# A nanobody against a helix-turn-helix protein

How do you grip a surface where charged and hydrophobic side chains lie side by side? Covering hydrocarbon is usually favorable, but covering a charge or a backbone polar group costs energy unless a partner replaces the lost water. That is the problem this helix-turn-helix protein poses to a nanobody.

Target: MSSIGERLREAREKKNLRQTQVKEKTGINNKTLSGYENGVSQPDMDTLKILAQLYEVSIDWLYGNTETTNKISTNTKNFLKAIELSDEQAHKFIKDNFVHHGKELSDETIREIISYARYKANQE

Starting nanobody: QVQLVESGGGLVQPGGRLRLSCAASGFTTIILGTQWYRQSPGTERELVAAIYALNDKTDYGDSVKGRFTISRDNAKTTVYLEMNSLKPEDTATYYCSASTTDGDYWGRGTQVTVSS

Computed backbone of the complex, before any changes:
């Protein structure tokens, strides 16, 4: 199981970002970011939200609650289209593209994700 | 279309003041940071000031600390650079940039000239 720091480093590297580029984009000092990645210190929630946005990963993934990776950004367009599909097709899409701690998401969790996404998509 | 438009540049005497504006439009992603850079002919572009979405944190270049102030309006569509105690060495083209999850965007720049 990767630590939050190891996941932060992994996500940054998959975006091909150096720590100095993260500083340029977010204002987070590169020494502070290095401390987070090496487990010397922990980011607060506001900092974590900014990093998750920049790296295009979920906060749950950073805490190790899911094994969903950088494919979130690539799959975001496909996910938005998938909520227009049948329940079976949407379920298969989520199951095929998302894992938690190296394990498949449960059918119940997938159902909840689909329901929430459809609720938000139809909410005005 | 995504746009950053600088304004407020001009000619001013040493010791004077100017206020630059950077108006952002057409952005569909979160702006994580907005920066002012400047460049004189024959020099490298240098960071002047930055303001970030994280806690409205600000940064300044060493040569402008205490004289320049960066701020953002409540609608977060315009970023300002208040320039006080201007010196001839502040003469440059000032560029606005925006850092987003999709990449960096740049304005066309506005000229500031500090001269007697």
């Amino acid at each position: 199981m990767s630590s939050i720091g190891e996941r932060l480093r992994e996500a940054r590297e998959k975006k091909n970002l150096r720590q100095t580029q993260v500083k340029e984009k977010t204002g987070i000092n590169n020494k502070t970011l290095s401390g987070y990645e090496n487990g010397v210190s922990q980011p607060d929630m506001d900092t974590l939200k900014i990093l998750a946005q920049l790296y295009e990963v979920s906060i749950d993934w950073l805490y190790g609650n899911t094994e969903t990776t950088n494919k979130i950004s690539t799959n975001t367009k496909n996910f938005l289209k998938a909520i227009e599909l049948s329940d079976e097709q949407a379920h298969k899409f989520i199951k095929d593209n998302f894992v938690h701690h190296g394990k498949e998401l449960s059918d119940e969790t997938i159902r909840e994700i689909i329901s929430y996404a459809r609720y938000k998509a139809n909410q005005e | 279309q995504v746009q950053l438009v600088e304004s407020g540049g001009g000619l001013v005497q040493p010791g004077g003041r100017l206020r630059l504006s950077c108006a952002a439009s057409g952005f569909t992603t979160i702006i994580l940071g907005t920066q002012w850079y400047r460049q004189s002919p024959g020099t490298e572009r240098e960071l002047v000031a930055a303001i970030y979405a994280l806690n409205d944190k600000t940064d300044y270049g060493d040569s402008v600390k205490g004289r320049f102030t960066i701020s953002r309006d409540n609608a977060k569509t315009t970023v300002y650079l208040e320039m006080n105690s201007l010196k001839p060495e502040d003469t440059a083209t000032y560029y606005c940039s925006a850092s987003t999850t999709d990449g960096d965007y740049w304005g066309r720049g506005t000229q500031v000239t500090v001269s007697s």

Numbering runs sequentially along each chain, with no antibody scheme. All structures here are predictions, and every effect on binding is judged from them, not measured. Each mutant is compared with the template, the best design so far, and all changes are in the nanobody.

## Around the target's K25 and G27

What is the expected effect of L32→F in CDR1 with Y52→N in CDR2? Binding is expected to diminish. In the template, L32 rests on target L54, while Y52 lies across target K25, T26 and G27 and hydrogen-bonds to the backbone of target E24. The mutant has no reliable pose. Asparagine probably covers too little of that stretch, though either change could be responsible.

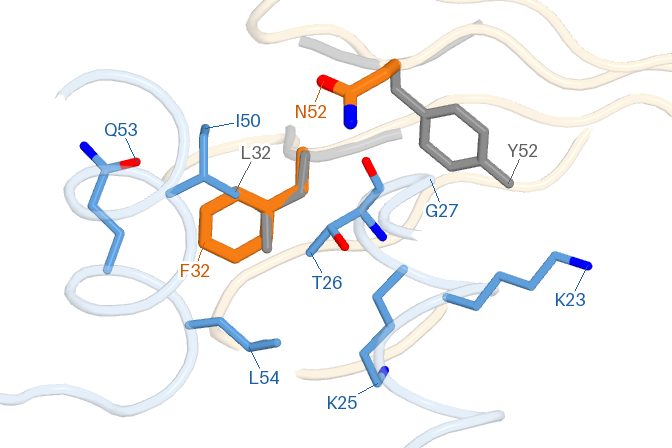
L32→F and Y52→N overlaid on the template pose near target K25, G27 and L54, with old side chains gray, new ones orange and target residues blue. Throughout, dashed lines are the polar contacts of just the one model drawn; a bond that most other predictions lack is treated as absent in the text.

True or false: S99→D with G103→V, both in CDR3, hardly alters predicted binding. False; it deteriorates. S99 packs against target K25, which G103 only grazes. An acid beside a lysine sounds attractive, but the nanobody's D104 already pairs with that charge, and valine restricts a flexible backbone. Without a dependable pose, these remain guesses.

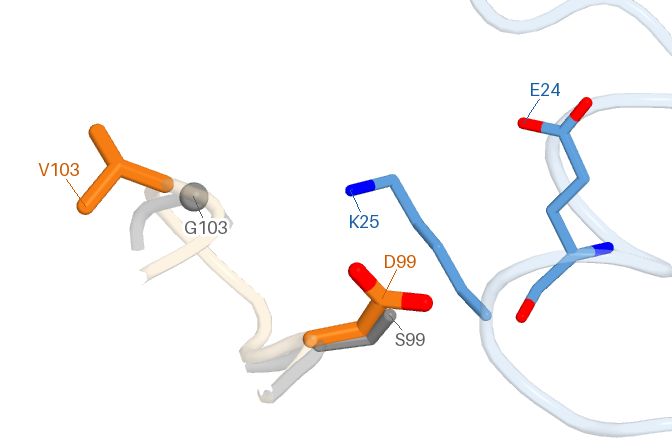
S99→D and G103→V overlaid on the template pose beside target E24 and K25.

Is the mutant with Y52→V and T100→G a worse predicted binder than the template? Yes, and its placement becomes uncertain. T100, in CDR3, has no consistent target contact to lose. Suspicion therefore falls on the short valine replacing a broad ring, although glycine could also loosen the loop.

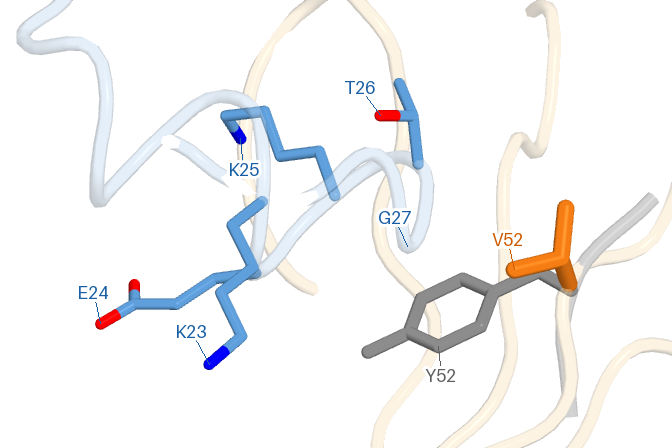
Y52→V overlaid on the template pose along target K23 to G27.

Which should bind more tightly, the template or the mutant with Q35→R and Y52→N? The template. Its Q35, in CDR1, and Y52 both hydrogen-bond to the backbone of target E24. Altering both leaves no convincing complex, perhaps because neither replacement has the reach of the original.

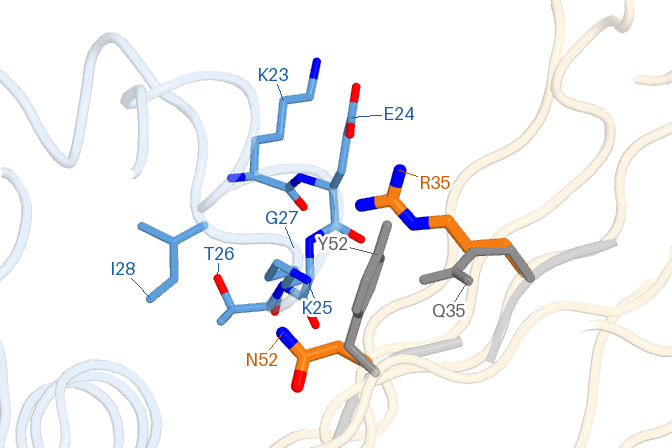
Q35→R and Y52→N overlaid on the template pose along target K23 to I28.

## The target's I28–I50 patch and its surroundings

What should L54→E, K57→L and S99→N do together? They are expected to weaken binding. The nanobody's L54, in CDR2, nestles against target I28, D46, T47 and I50; K57 merely brushes target G27, and S99 meets target K25. No trustworthy pose emerges. Glutamate is the likeliest culprit, bringing a charge to two isoleucines and an aspartate.

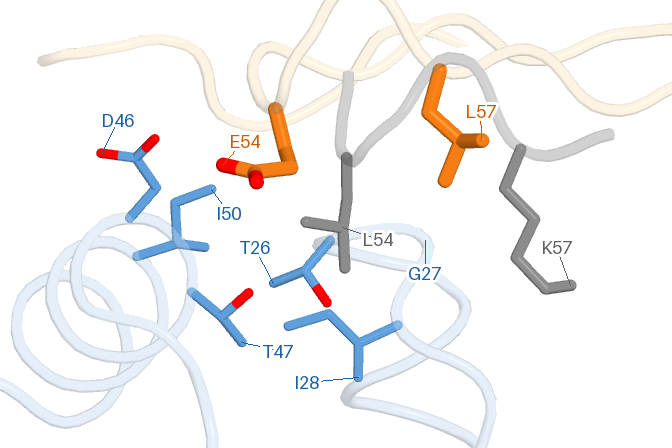
L54→E and K57→L near target G27, I28, D46 and I50.

True or false: L32→V, Y52→W and T101→N leave predicted binding much as it was. False; it worsens, and the pose is unresolved. Valine shortens the side chain touching target L54, tryptophan enlarges the ring over target K25 to G27, and T101 had only skimmed target Q53, L54 and E56. Fit may matter more than hydrophobicity alone.

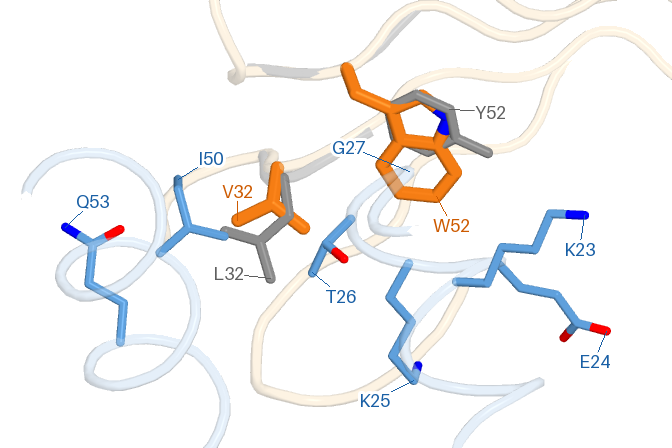
Y52→W and L32→V overlaid on the template pose near target K25, G27 and I50.

Does I30→L with L54→R bind worse in the prediction? Yes. The first change only reshapes a CDR1 side chain lying against target Q53. Arginine might in principle pair with target D46, but no credible pose appears, possibly because its charge would also cover target I28 and I50.

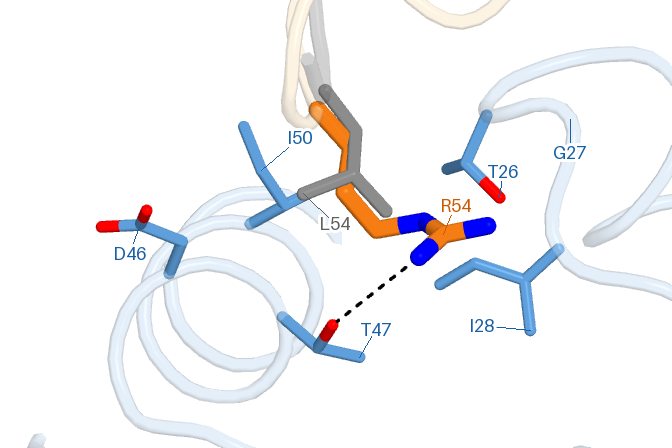
L54→R near target I28, D46, T47 and I50.

Compare the template with the mutant carrying Y52→S and L54→R: which is the tighter predicted binder? The template. Both of CDR2's main packing residues are replaced, and the mutant cannot be placed with confidence. Serine keeps a hydroxyl, but presumably supplies neither tyrosine's reach nor its surface.

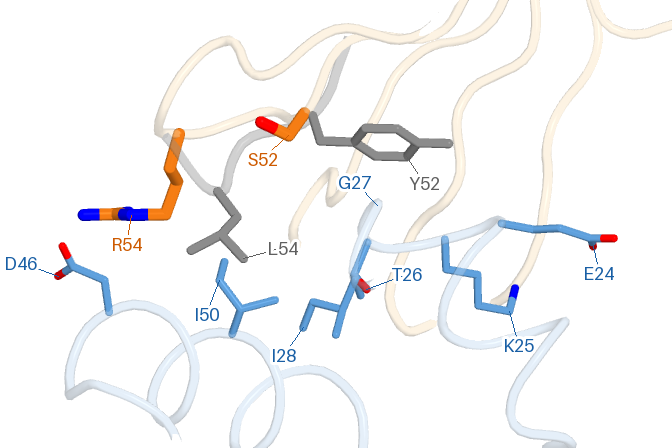
L54→R and Y52→S overlaid on the template pose near target G27, I28 and I50.

How is Y52→D with S99→K expected to affect binding? It should diminish it. Aspartate cannot donate tyrosine's hydrogen bond to the target's E24 backbone, and lysine brings a positive charge toward target K25. Either could explain the lack of a settled pose.

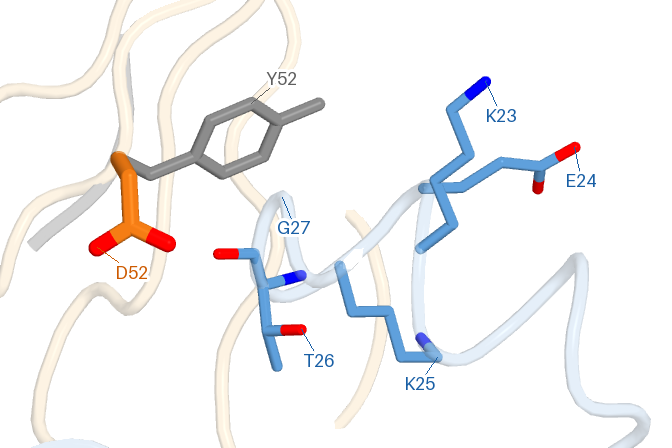
Y52→D overlaid on the template pose along target K23 to G27.

## The target's acidic edges and the surface between

True or false: N55→K with D102→N makes little difference to predicted binding. False; it improves. N55, in CDR2, scarcely reached target D46, whereas K55 forms a salt bridge with target D44. In CDR3, D102 sat near the like-charged target E56, and neutral N102 only grazes it. The nanobody's T101 also gains packing on target E56 and a hydrogen bond to the target's Q53 backbone. Better charge matching is a plausible reason, though the two contributions cannot be separated. This mutant becomes the template.

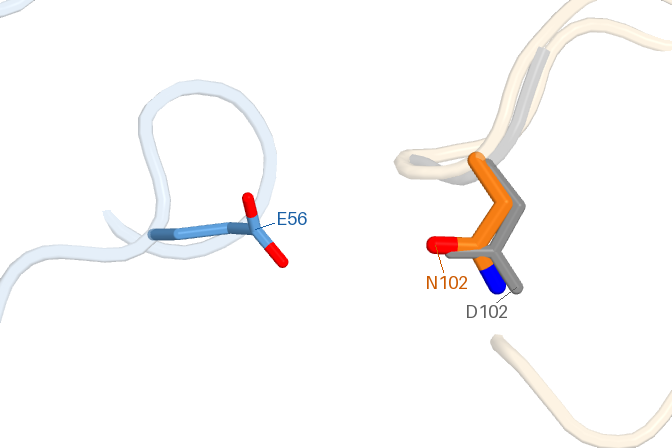
D102→N beside target E56.

Is the mutant with L32→F and S99→N predicted to bind worse than this new template? No, better. L32 touched target I50 and L54; the larger F32 reaches target T26 and Q53 as well. N99 packs on target K25 as serine did. The nanobody's G33 gains a backbone-to-backbone hydrogen bond with that lysine, while T101 loses its bond to target Q53. Both changes appeared earlier in weaker mutants, so context matters. Both are carried forward.

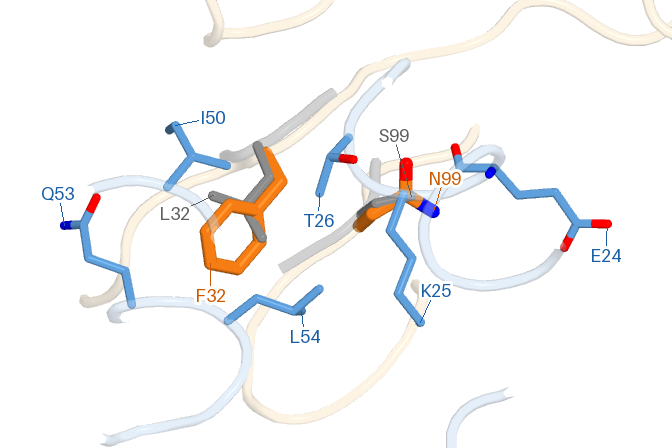
L32→F and S99→N near target K25, T26, I50 and L54.

Which is modelled to bind more tightly, the template or the mutant with Y52→F and N99→S? Neither; they look equivalent. F52 gives up the hydrogen bond to target E24 but still covers target K25 to G27, and S99 still meets target K25. Unless the changes offset each other, the ring matters more than its hydroxyl. The template stays.

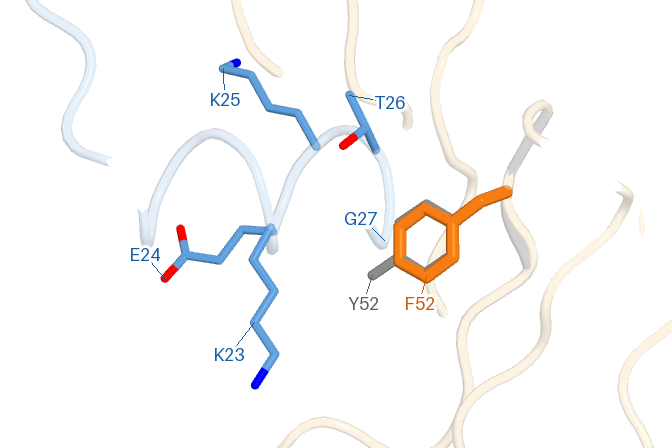
Y52→F along target K23 to G27.

What do we expect from F32→L, Y52→F and T101→G? Enhanced binding. L32 lets go of target T26 but keeps target I50, Q53 and L54. F52 trades its predecessor's hydrogen bond for packing on target E24. T101 had leaned on target E56; G101 instead hydrogen-bonds through its backbone to target K15.

The backbones of the nanobody's I30 and T100 now bond to target Q53, and N99 bonds to the target's K25 backbone, while G33 loses its bond there. Glycine may let CDR3 settle more snugly, but no change is tested alone. All three enter the template.

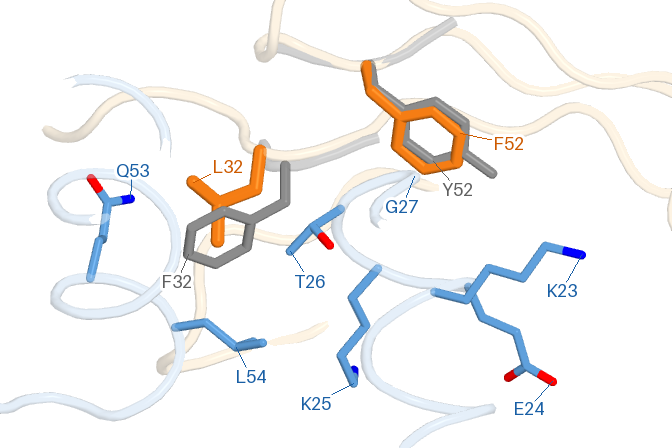
Y52→F and F32→L near target E24 to G27, Q53 and L54.

## The target's D46–L54 helix and its rim

True or false: L32→F, A53→G and L54→V barely move predicted binding. False; it falls sharply, leaving no reliable pose. The nanobody's A53 only brushes target I50, but its L54 spans target I28, D46 and I50. Since F32 was accommodated before, the shorter valine or a looser CDR2 seems the likelier cause.

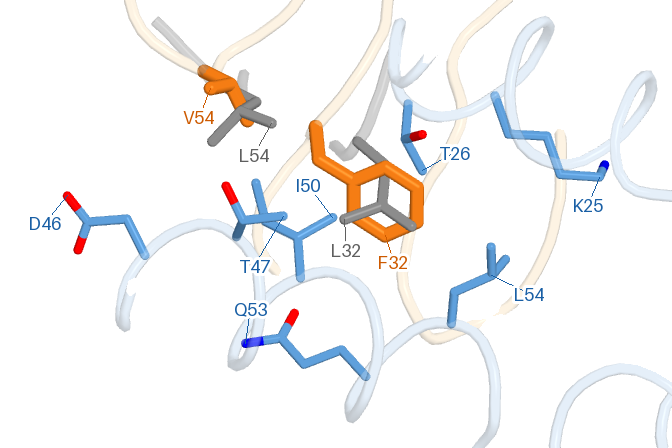
L32→F and L54→V near target T26, D46, I50 and L54.

Is N99→D with G101→Q worse for predicted binding? Yes, far worse. Q101 packs on target E56 and hydrogen-bonds to it, but the bond to target K15 is gone. D99 still touches target K25, yet cannot donate asparagine's hydrogen bond to its backbone. The nanobody's I30, L32 and T100 all lose their contacts with target Q53. One new bond apparently cannot repay the loss of a network.

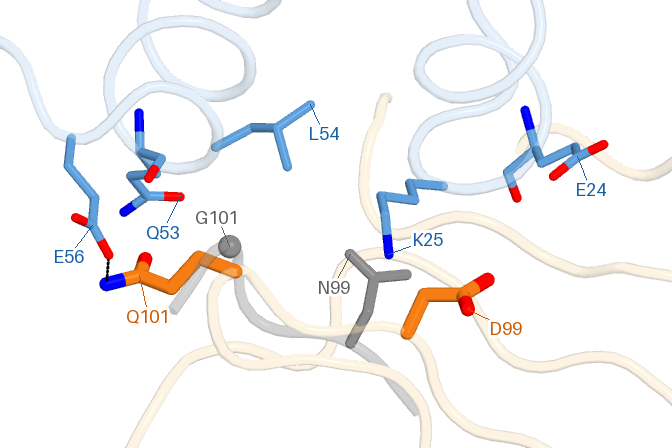
G101→Q and N99→D near target K25, Q53 and E56.

Which has the stronger predicted binding, the template or the mutant with F52→D and L54→Y? The template, by a wide margin. Aspartate removes the ring covering target E24 to G27, and tyrosine may be too bulky for leucine's place between target I28 and I50. The mutant finds no convincing position.

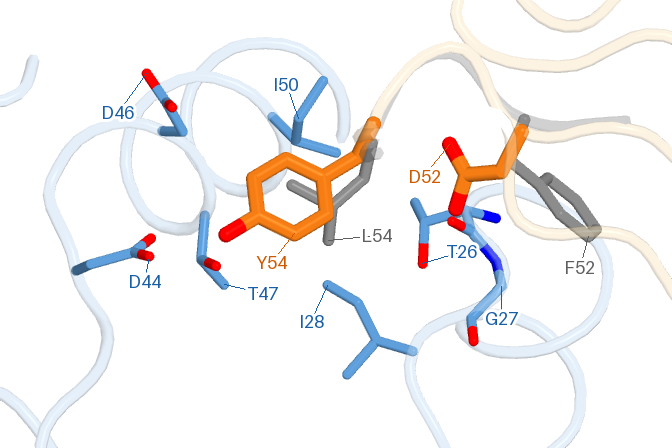
L54→Y and F52→D overlaid on the template pose near target G27, I28 and I50.

What is the expected effect of L32→R with L54→R? A large loss of binding, with no dependable pose. Both leucines touch target I50, and arginines would probably force two water-loving charges onto this hydrophobic surface.

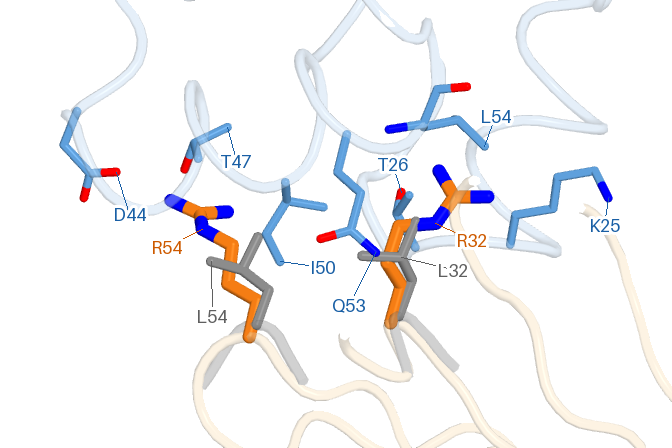
L54→R and L32→R overlaid on the template pose near target T47, I50 and L54.

True or false: L32→Y with G101→H has little effect on predicted binding. False; it deteriorates greatly. Tyrosine brings a hydroxyl toward target I50 and L54, and histidine adds bulk where glycine's backbone meets target K15. Either could disturb the fit, but the pose is too uncertain to tell.

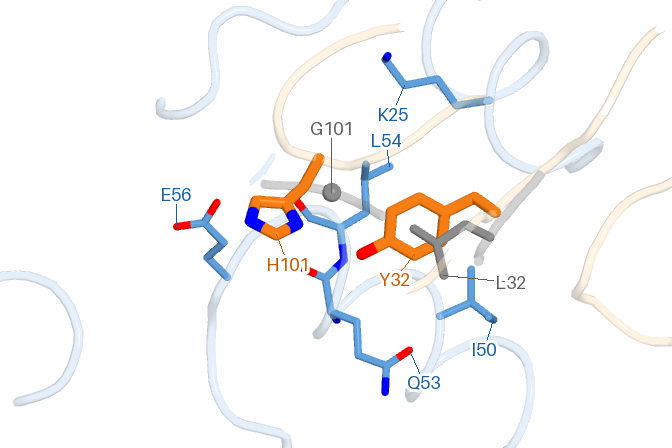
L32→Y and G101→H near target I50, Q53, L54 and E56.

## What the target asks of a binder

The best design carries Y52→F, N55→K, S99→N, T101→G and D102→N. It is predicted to bind far better than the starting nanobody, with a moderately confident interface.

Final nanobody: QVQLVESGGGLVQPGGRLRLSCAASGFTTIILGTQWYRQSPGTERELVAAIFALKDKTDYGDSVKGRFTISRDNAKTTVYLEMNSLKPEDTATYYCSANTGNGDYWGRGTQVTVSS

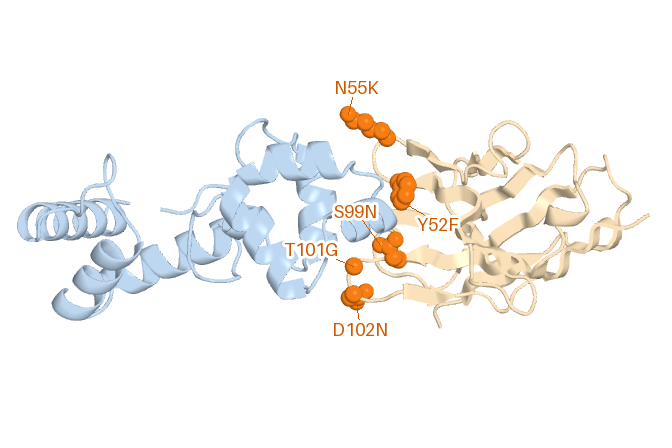
The final complex, with the target pale blue, the nanobody pale orange and side chains that differ from the start as orange spheres.

The predictions favor a hydrophobic core: leucine at nanobody position 54 against target I28 and I50, leucine or, in some contexts, phenylalanine at 32 against target I50 and L54, and phenylalanine or tyrosine at 52 over target K25 to G27.

Around it, they favor hydrogen-bond donors, with Q35, K57 and N99 reaching the backbones of target E24, G27 and K25. The nanobody's own backbone engages target Q53 from I30 and T100, and target K15 from a compact G101. D104 pairs with target K25. Lysine at 55 and a neutral residue at 102 are favored together, although the K55 salt bridge is not among the final contacts.

Because changes always came in groups, the cautions are inferences. The predictions argue against charges at 32, 52 or 54, shrinking or enlarging the ring at 52, replacing the leucine at 54, a charge at 99, and bulk at 101.